Target, a porin family protein from Salinimonas: MKRMLVAAAITTFSMNAFSAQTFSNGPTWDFVEAGYSKADVDDIDIFEPSGINLEGSVSVGENFFVNGAYRNLSDEEMTVELELSQLSLGVGYRYGMTKSTDLFAAVSFENLNAEAKLDGDSFVEGDENGFGVAIGVRSMVIDQLELSAQVKQIELDETSTTGFEAGINYYFTPALAIGATYEDRDEFTFTGAHLRYAF

Starting design, an 88-residue minibinder: SYEEMKERIKKLANFLIMLLEGLQEDIMRLFAKLGYYKRQKEFEAYVDEKIAEIEALLDQEQFEEVFARLTVLNKEMSAEEAELKAQL

Co-folded model of the target and the binder:
């Protein structure tokens, strides 16, 4: 089911459409964005955590970039509160496959936190550090429209997880865009919307 | 409705039990890291017994007692975890 939805999303924004056109400018790696995202967890339908999603990127030289992301999601049912958060800080390399399409690879430090409270008191809390490795693509399919996809593996002390993310950004101006993301990571599905400022 | 409320309470209780089972696994790993294999087995048996008692109360729909016991068990397990982490 989840793999079919990811494949359908990729097919809808097929990379094959890119072979028919060449764009004169590629995606920006200098931006900040802020938005809202929501999580759905398999077999735990009583909670649907939601909250802020932040990301930033700064290019370093021609081909390198530094990236940071932070997500904090929460939900409450009766007297039980859930909070999930993730901090990512990484560096990466972009390769201009065409004038409009960049391939990239990145490594990151990852910090994942989860907390559940019962009646306002902490019930359980988990905090894990790890590292991530990602590969992906970002493409300006037309001057104002960016599509993206990546696969990211996060290695934690006792486990690992692999996720897929797809995204779309529509640029009203060269500096201002709105976008949406979809991420599938094991039992979690994240969806979100954001405003991006390219500098 | 009353029946919808009861179902949500059961789901919530089962969610908290799942969280305690995760905490149990974490504590089991701490015991192993410290070489406390006898305490590890005793702890496992204790938690399994308490969860079974809670699940029986949940089947009887004794929700107030379920949440009270979940709170107590959580405090006991959190104290154990804190003690073990202090030895690392």
């Amino acid at each position: 089911m989840k793999r079919m939805l990811v494949a359908a999303a990729i097919t809808t924004f097929s990379m094959n459409a890119f072979s028919a056109q060449t764009f004169s400018n590629g995606p920006t790696w200098d931006f900040v964005e802020a938005g809202y995202s929501k999580a759905d967890v398999d077999d735990i339908d009583i909670f649907e955590p939601s909250g802020i999603n932040l990301e930033g990127s700064v290019s370093v030289g021609e081909n390198f970039f530094v990236n940071g992301a932070y997500r904090n999601l929460s939900d409450e049912e009766m007297t039980v509160e859930l909070e999930l958060s993730q901090l990512s800080l990484g560096v990466g390399y972009r390769y201009g496959m065409t004038k409009s399409t960049d391939l990239f690879a990145a490594v990151s430090f990852e910090n994942l936190n989860a907390e559940a409270k019962l009646d306002g008191d902490s019930f359980v809390e988990g905090d894990e550090n790890g590292f991530g490795v990602a590969i992906g693509v970002r493409s300006m399919v037309i001057d104002q429209l960016e599509l993206s996809a990546q696969v990211k593996q996060i290695e934690l002390d006792e486990t690992s997880t692999t996720g897929f993310e797809a995204g779309i950004n529509y640029y009203f101006t060269p500096a201002l865009a709105i976008g949406a993301t979809y991420e599938d990571r094991d039992e979690f599905t994240f969806t979100g919307a954001h405003l991006r400022y390219a500098f | 409705s009353y029946e919808e409320m009861k179902e949500r309470i059961k789901k919530l209780a089962n969610f908290l039990i799942m969280l305690l089972e995760g905490l149990q696994e974490d504590i089991m790993r701490l015991f192993a890291k410290l070489g406390y294999y006898k305490r590890q087995k005793e702890f496992e048996a204790y938690v399994d017994e308490k969860i079974a008692e809670i699940e029986a109360l949940l089947d009887q729909e004794q929700f107030e007692e379920v949440f009270a016991r979940l709170t107590v068990l959580n405090k006991e397990m959190s104290a154990e975890e804190a003690e073990l982490k202090a030895q690392l």

The site is a largely hydrophobic patch, formed by target loop residues I44, I46, F47 and M78 and strand residues V80, L82, L118, F123 and V124. Binder helix 1 lays nonpolar side chains across it, while its R8 and K11 form salt bridges with target E77 and D45, respectively. From helix 3, binder N74 hydrogen-bonds to the backbone of target F123. Nothing here is measured: every structure and outcome is a prediction.

Problem: What does M18W/L70A, spanning helices 1 and 3, do to the starting design?

Solution: It is predicted to be deleterious and is dropped. Binder W18 keeps methionine's contact with target I44 and adds V41, while position 70 only grazes target F123 either way. Elsewhere, binder F15 gains target V80 and binder K33 pairs with target E158, but binder L16 loses target L118. Neither substitution can be blamed alone.

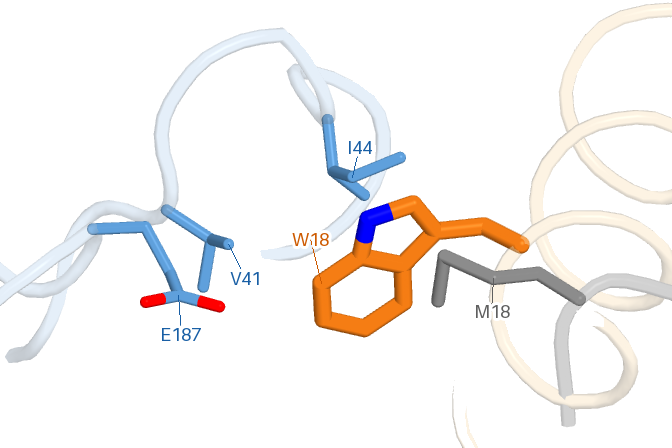
M18W near target V41, I44 and E187, with the old side chain gray, the new one orange and target residues blue. These views use one predicted model apiece and draw its polar contacts as dashes; the text counts only contacts that most of the models share.

Problem: How does L16F in helix 1 fare?

Solution: Predicted affinity falls sharply. Binder L16 nestles against target V80, L118 and F123, whereas the mutant has no reliable modelled pose. The rigid ring may be too bulky for that space.

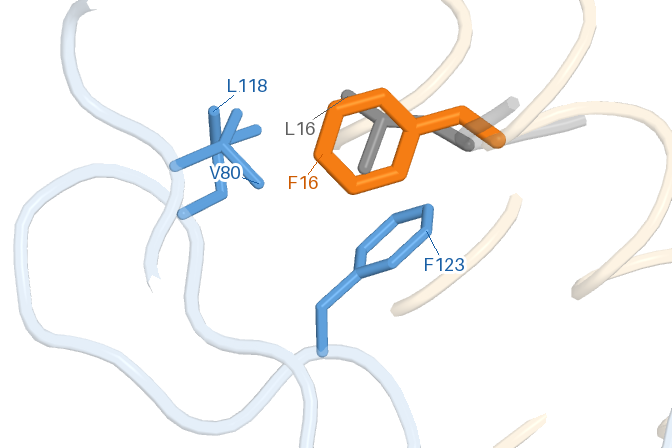
L16F beside target V80, L118 and F123.

Problem: What about K33H, farther along helix 1?

Solution: It is predicted to be neutral and is not kept. Neither lysine nor histidine holds a lasting contact with the target here.

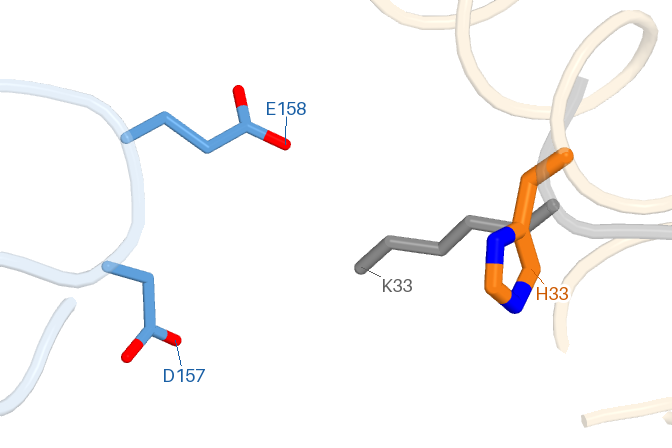
K33H with target D157 and E158.

Problem: What happens with L19A/K33P, both in helix 1?

Solution: Predicted affinity increases, making this the running best. Binder L19 touches target F123 and V124, while A19 here touches just V124, and position 33 still has no stable partner. Binder F15 gains target V80 and A116, and binder R8 gains target I46. Alanine may let the helix settle closer, but proline could also reshape it.

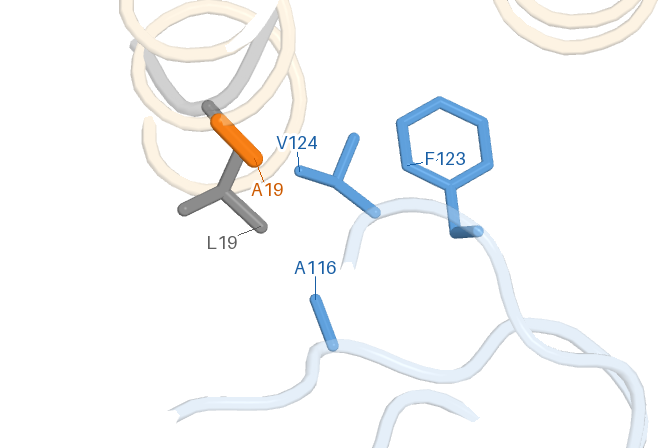
L19A beside target A116, F123 and V124.

Problem: How does F67R in helix 3 compare?

Solution: It is predicted to be beneficial and is carried forward. Binder F67 has no consistent target contact, but R67 forms a salt bridge with target D119. The long, positive side chain probably helps by reaching an acid beside the hydrophobic patch.

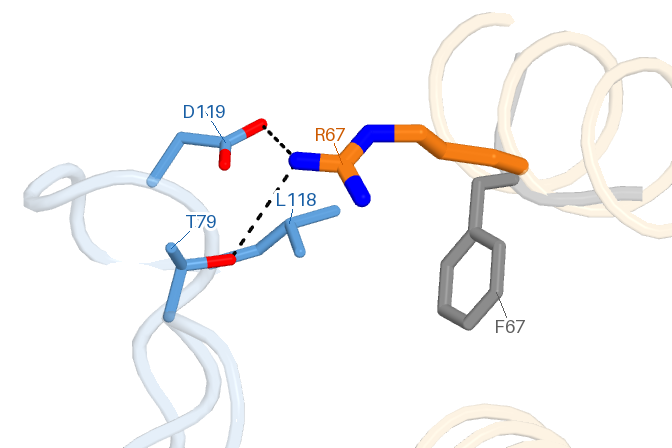
F67R with target T79, L118 and D119.

Problem: What does R8M do, early in helix 1?

Solution: It is predicted to be highly damaging. Binder M8 still lies against target M78, but loses arginine's salt bridge to target E77 and its contact with I46. A long nonpolar chain seems a poor replacement for the charge.

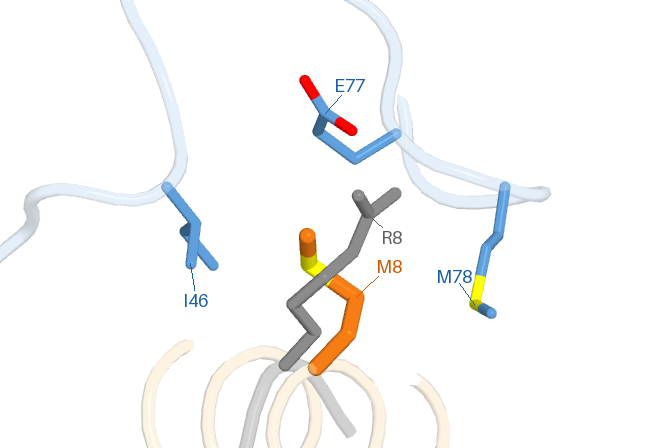
R8M beside target I46, E77 and M78.

Problem: How does the mutant K11N/R29L/N74T perform?

Solution: It is far inferior by the score and cannot be placed with confidence. In the running best, binder K11 and R29 pair with target D45 and E158, and binder N74 bonds to the backbone of target F123. Removing both positive charges is a plausible cause, though threonine may contribute.

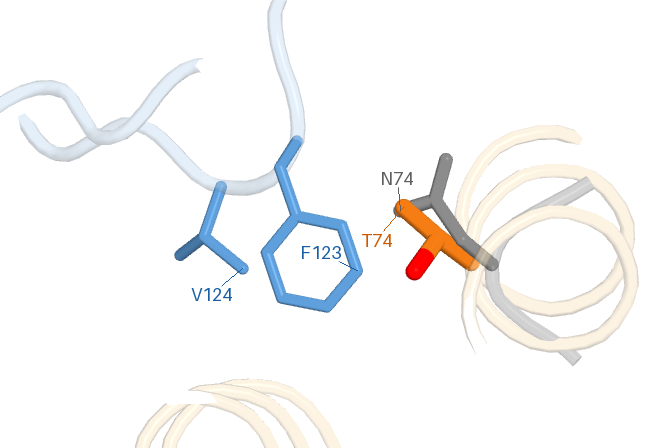
N74T beside target F123 and V124.

Problem: What follows from L12I/L23R/L70N?

Solution: Predicted affinity decreases greatly, and the pose becomes uncertain. Binder L12 sits among target I46, F47, E77, M78 and V80, while binder L23 meets target V124 and binder L70 skims target F123. Branching near the backbone at 12 could disturb this packing, as could polar groups at the other two positions.

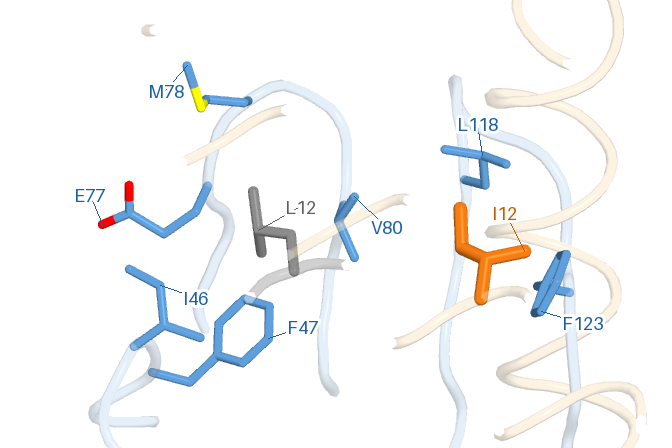
L12I, laid onto the earlier design's pose, with target I46, F47, E77, M78 and V80.

Problem: And F15Y/R29Y/L70E?

Solution: This mutant is predicted to be strongly deleterious, with no dependable pose. Binder F15 contacts target I44, F47, V80, L82 and A116, a nonpolar setting that may not suit a hydroxyl. The mutant also removes the charge that pairs with target E158 and adds an acid near target F123, so the cause is unresolved.

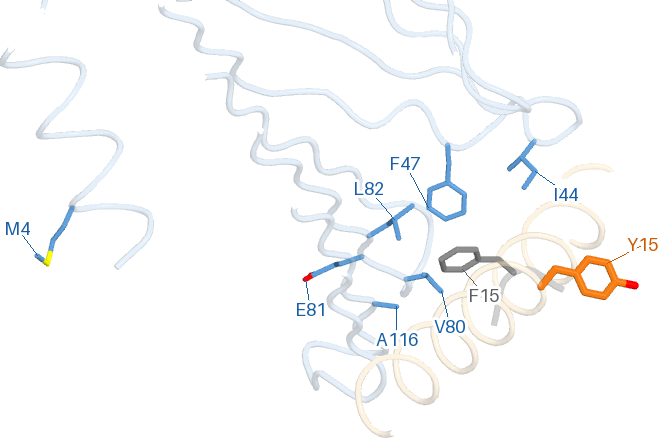
F15Y among target I44, F47, V80, L82 and A116.

Problem: What does L12M/L16F/L23F do along helix 1?

Solution: Predicted affinity falls steeply, and no trustworthy complex emerges. The replaced binder leucines cover a stretch that includes target I46, V80, L118 and V124. L16F, damaging alone in the starting design, may be enough to explain this, so we learn little about its companions.

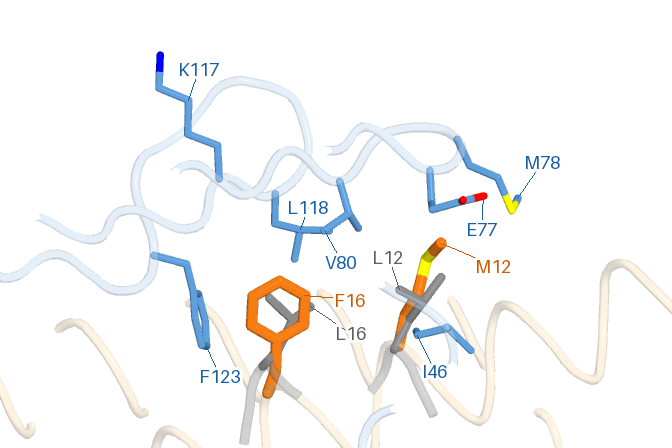
L12M and L16F with target I46, M78, V80, L118 and F123.

Problem: How does R67M in helix 3 fare?

Solution: It is inferior by the score. Binder M67 rests on target L118 but gives up the salt bridge to target D119. Arginine outperforms both phenylalanine and methionine here, suggesting that its charge matters.

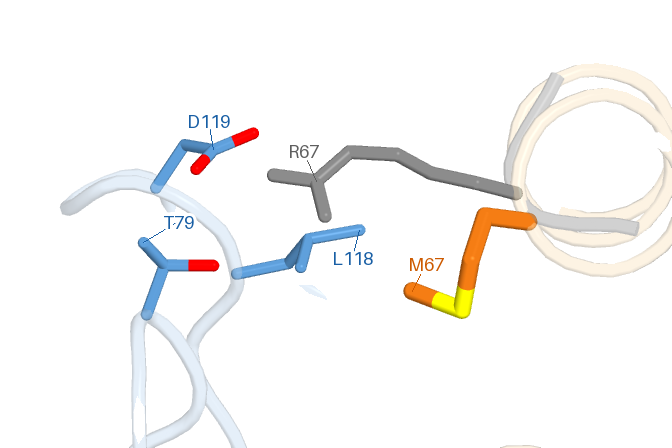
R67M with target T79, L118 and D119.

Problem: What is the effect of A19F in helix 1?

Solution: It is predicted to be severely damaging. Binder A19 fits against target V124, while the mutant finds no convincing pose. Together with the earlier gain from the mutant containing L19A, this suggests that room is limited here.

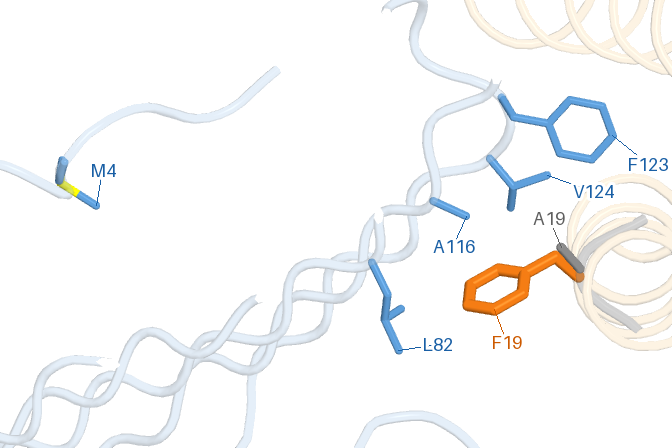
A19F near target L82, A116, F123 and V124.

Problem: What about N74S in helix 3?

Solution: It is predicted to be advantageous and joins the running best. Like asparagine, binder S74 touches target F123 and hydrogen-bonds to its backbone. Binder L70 now packs against that residue too, although binder R8 and K11 lose target I46. The shorter side chain may let helix 3 approach more closely.

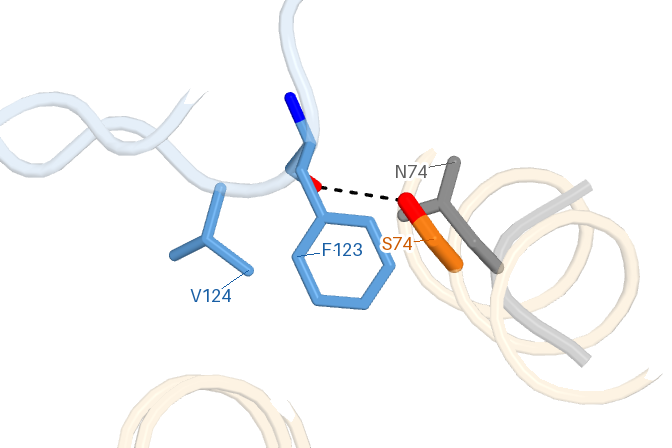
N74S beside target F123 and V124.

Problem: How does L20E in helix 1 compare?

Solution: Predicted affinity decreases drastically, leaving the pose in doubt. Binder L20 leans on target F123, and burying a carboxylate against that ring would probably be costly.

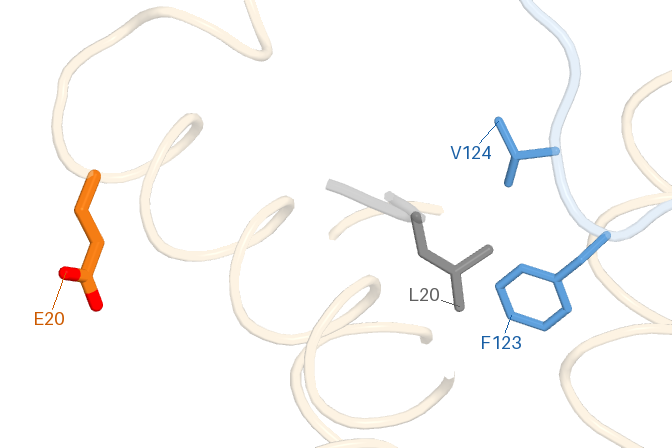
L20E, laid onto the earlier design's pose, with target F123 and V124.

Problem: What does S78Q do in helix 3?

Solution: It is predicted to be tolerated, with no clear gain, and is not kept. Binder S78 only brushes target F123, whereas Q78 hydrogen-bonds to the backbone of target S122 and F123. Binder K11 also regains target I46. The contacts do not explain the lack of benefit.

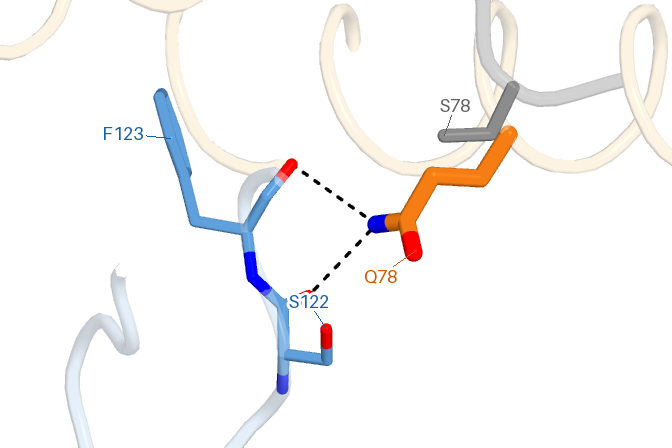
S78Q beside target S122 and F123.

Problem: What comes of K11Y/F15M in helix 1?

Solution: It is far inferior by the score. Binder Y11 touches target I44 and I46 and bonds to the backbone of D43, but forfeits the salt bridge to target D45. Binder M15 keeps target I44 and F47 while losing V80, L82 and A116, and binder M18 loses target I44. Both the missing charge and the missing ring at 15 could matter.

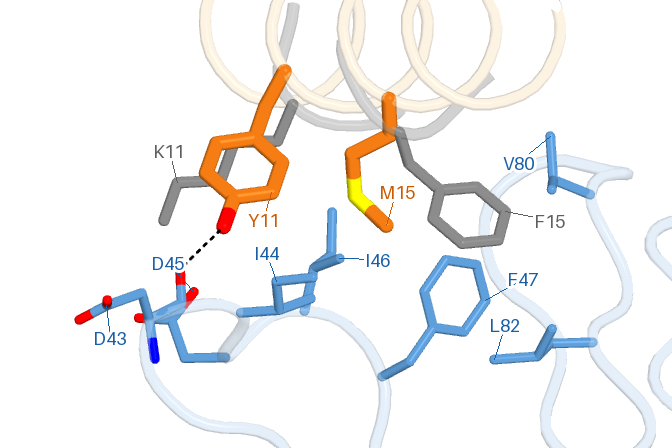
F15M and K11Y with target D43, I44, D45, I46, F47, V80 and L82.

Problem: How does I9E/L12V/E21R in helix 1 perform?

Solution: Predicted affinity rises, and all three substitutions are kept. Binder E9 touches target M78 as isoleucine does, binder V12 keeps target E77, M78 and V80 but releases I46 and F47, and binder position 21 has no lasting contact either way. Binder K11 regains target I46, and binder R67 adds hydrogen bonds to target T79 and the backbone of M78. A small shift in seating may be responsible, but no substitution is isolated.

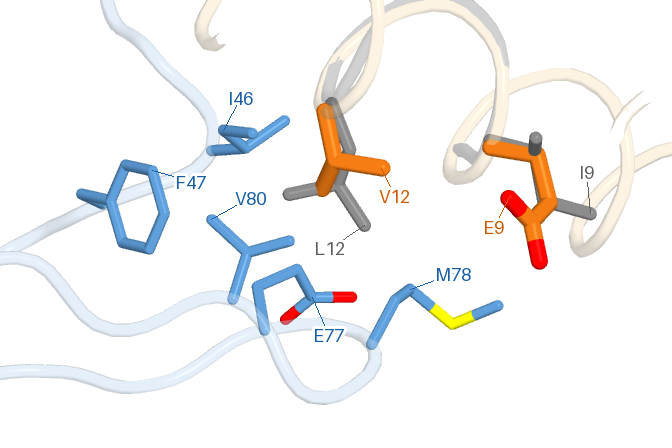
L12V and I9E with target I46, F47, E77, M78 and V80.

The overall best carries I9E/L12V/L19A/E21R/K33P/F67R/N74S. It is far superior to the start by the score, and its interface is modelled with confidence.

Final design: SYEEMKEREKKVANFLIMALRGLQEDIMRLFAPLGYYKRQKEFEAYVDEKIAEIEALLDQEQFEEVRARLTVLSKEMSAEEAELKAQL

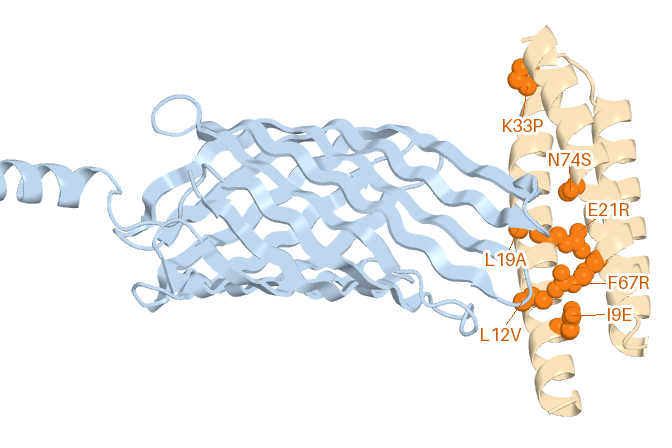
The whole final complex, with the target pale blue, the binder pale orange and side chains that differ from the start as orange spheres.

For this target, the predictions favor a nonpolar helix face of carefully sized side chains. On the binder, that means phenylalanine at 15 against target I44, F47, V80, L82 and A116, and leucines at 16, 20, 23 and 70 around target L118, F123 and V124. Small residues complete the fit: serine at binder position 74, where the final model shows packing but no hydrogen bond, alanine at 19 and valine at 12, the last two introduced only alongside other substitutions.

Around that face, the predictions favor positive charges, with binder R8, K11, R29 and R67 meeting target E77, D45, E158 and D119, respectively. The evidence is cleanest for R8 and R67. They disfavor removing those charges, placing phenylalanine at binder position 16 or 19, and putting an acid at 20. Extra contacts alone, as with S78Q, do not ensure a predicted gain.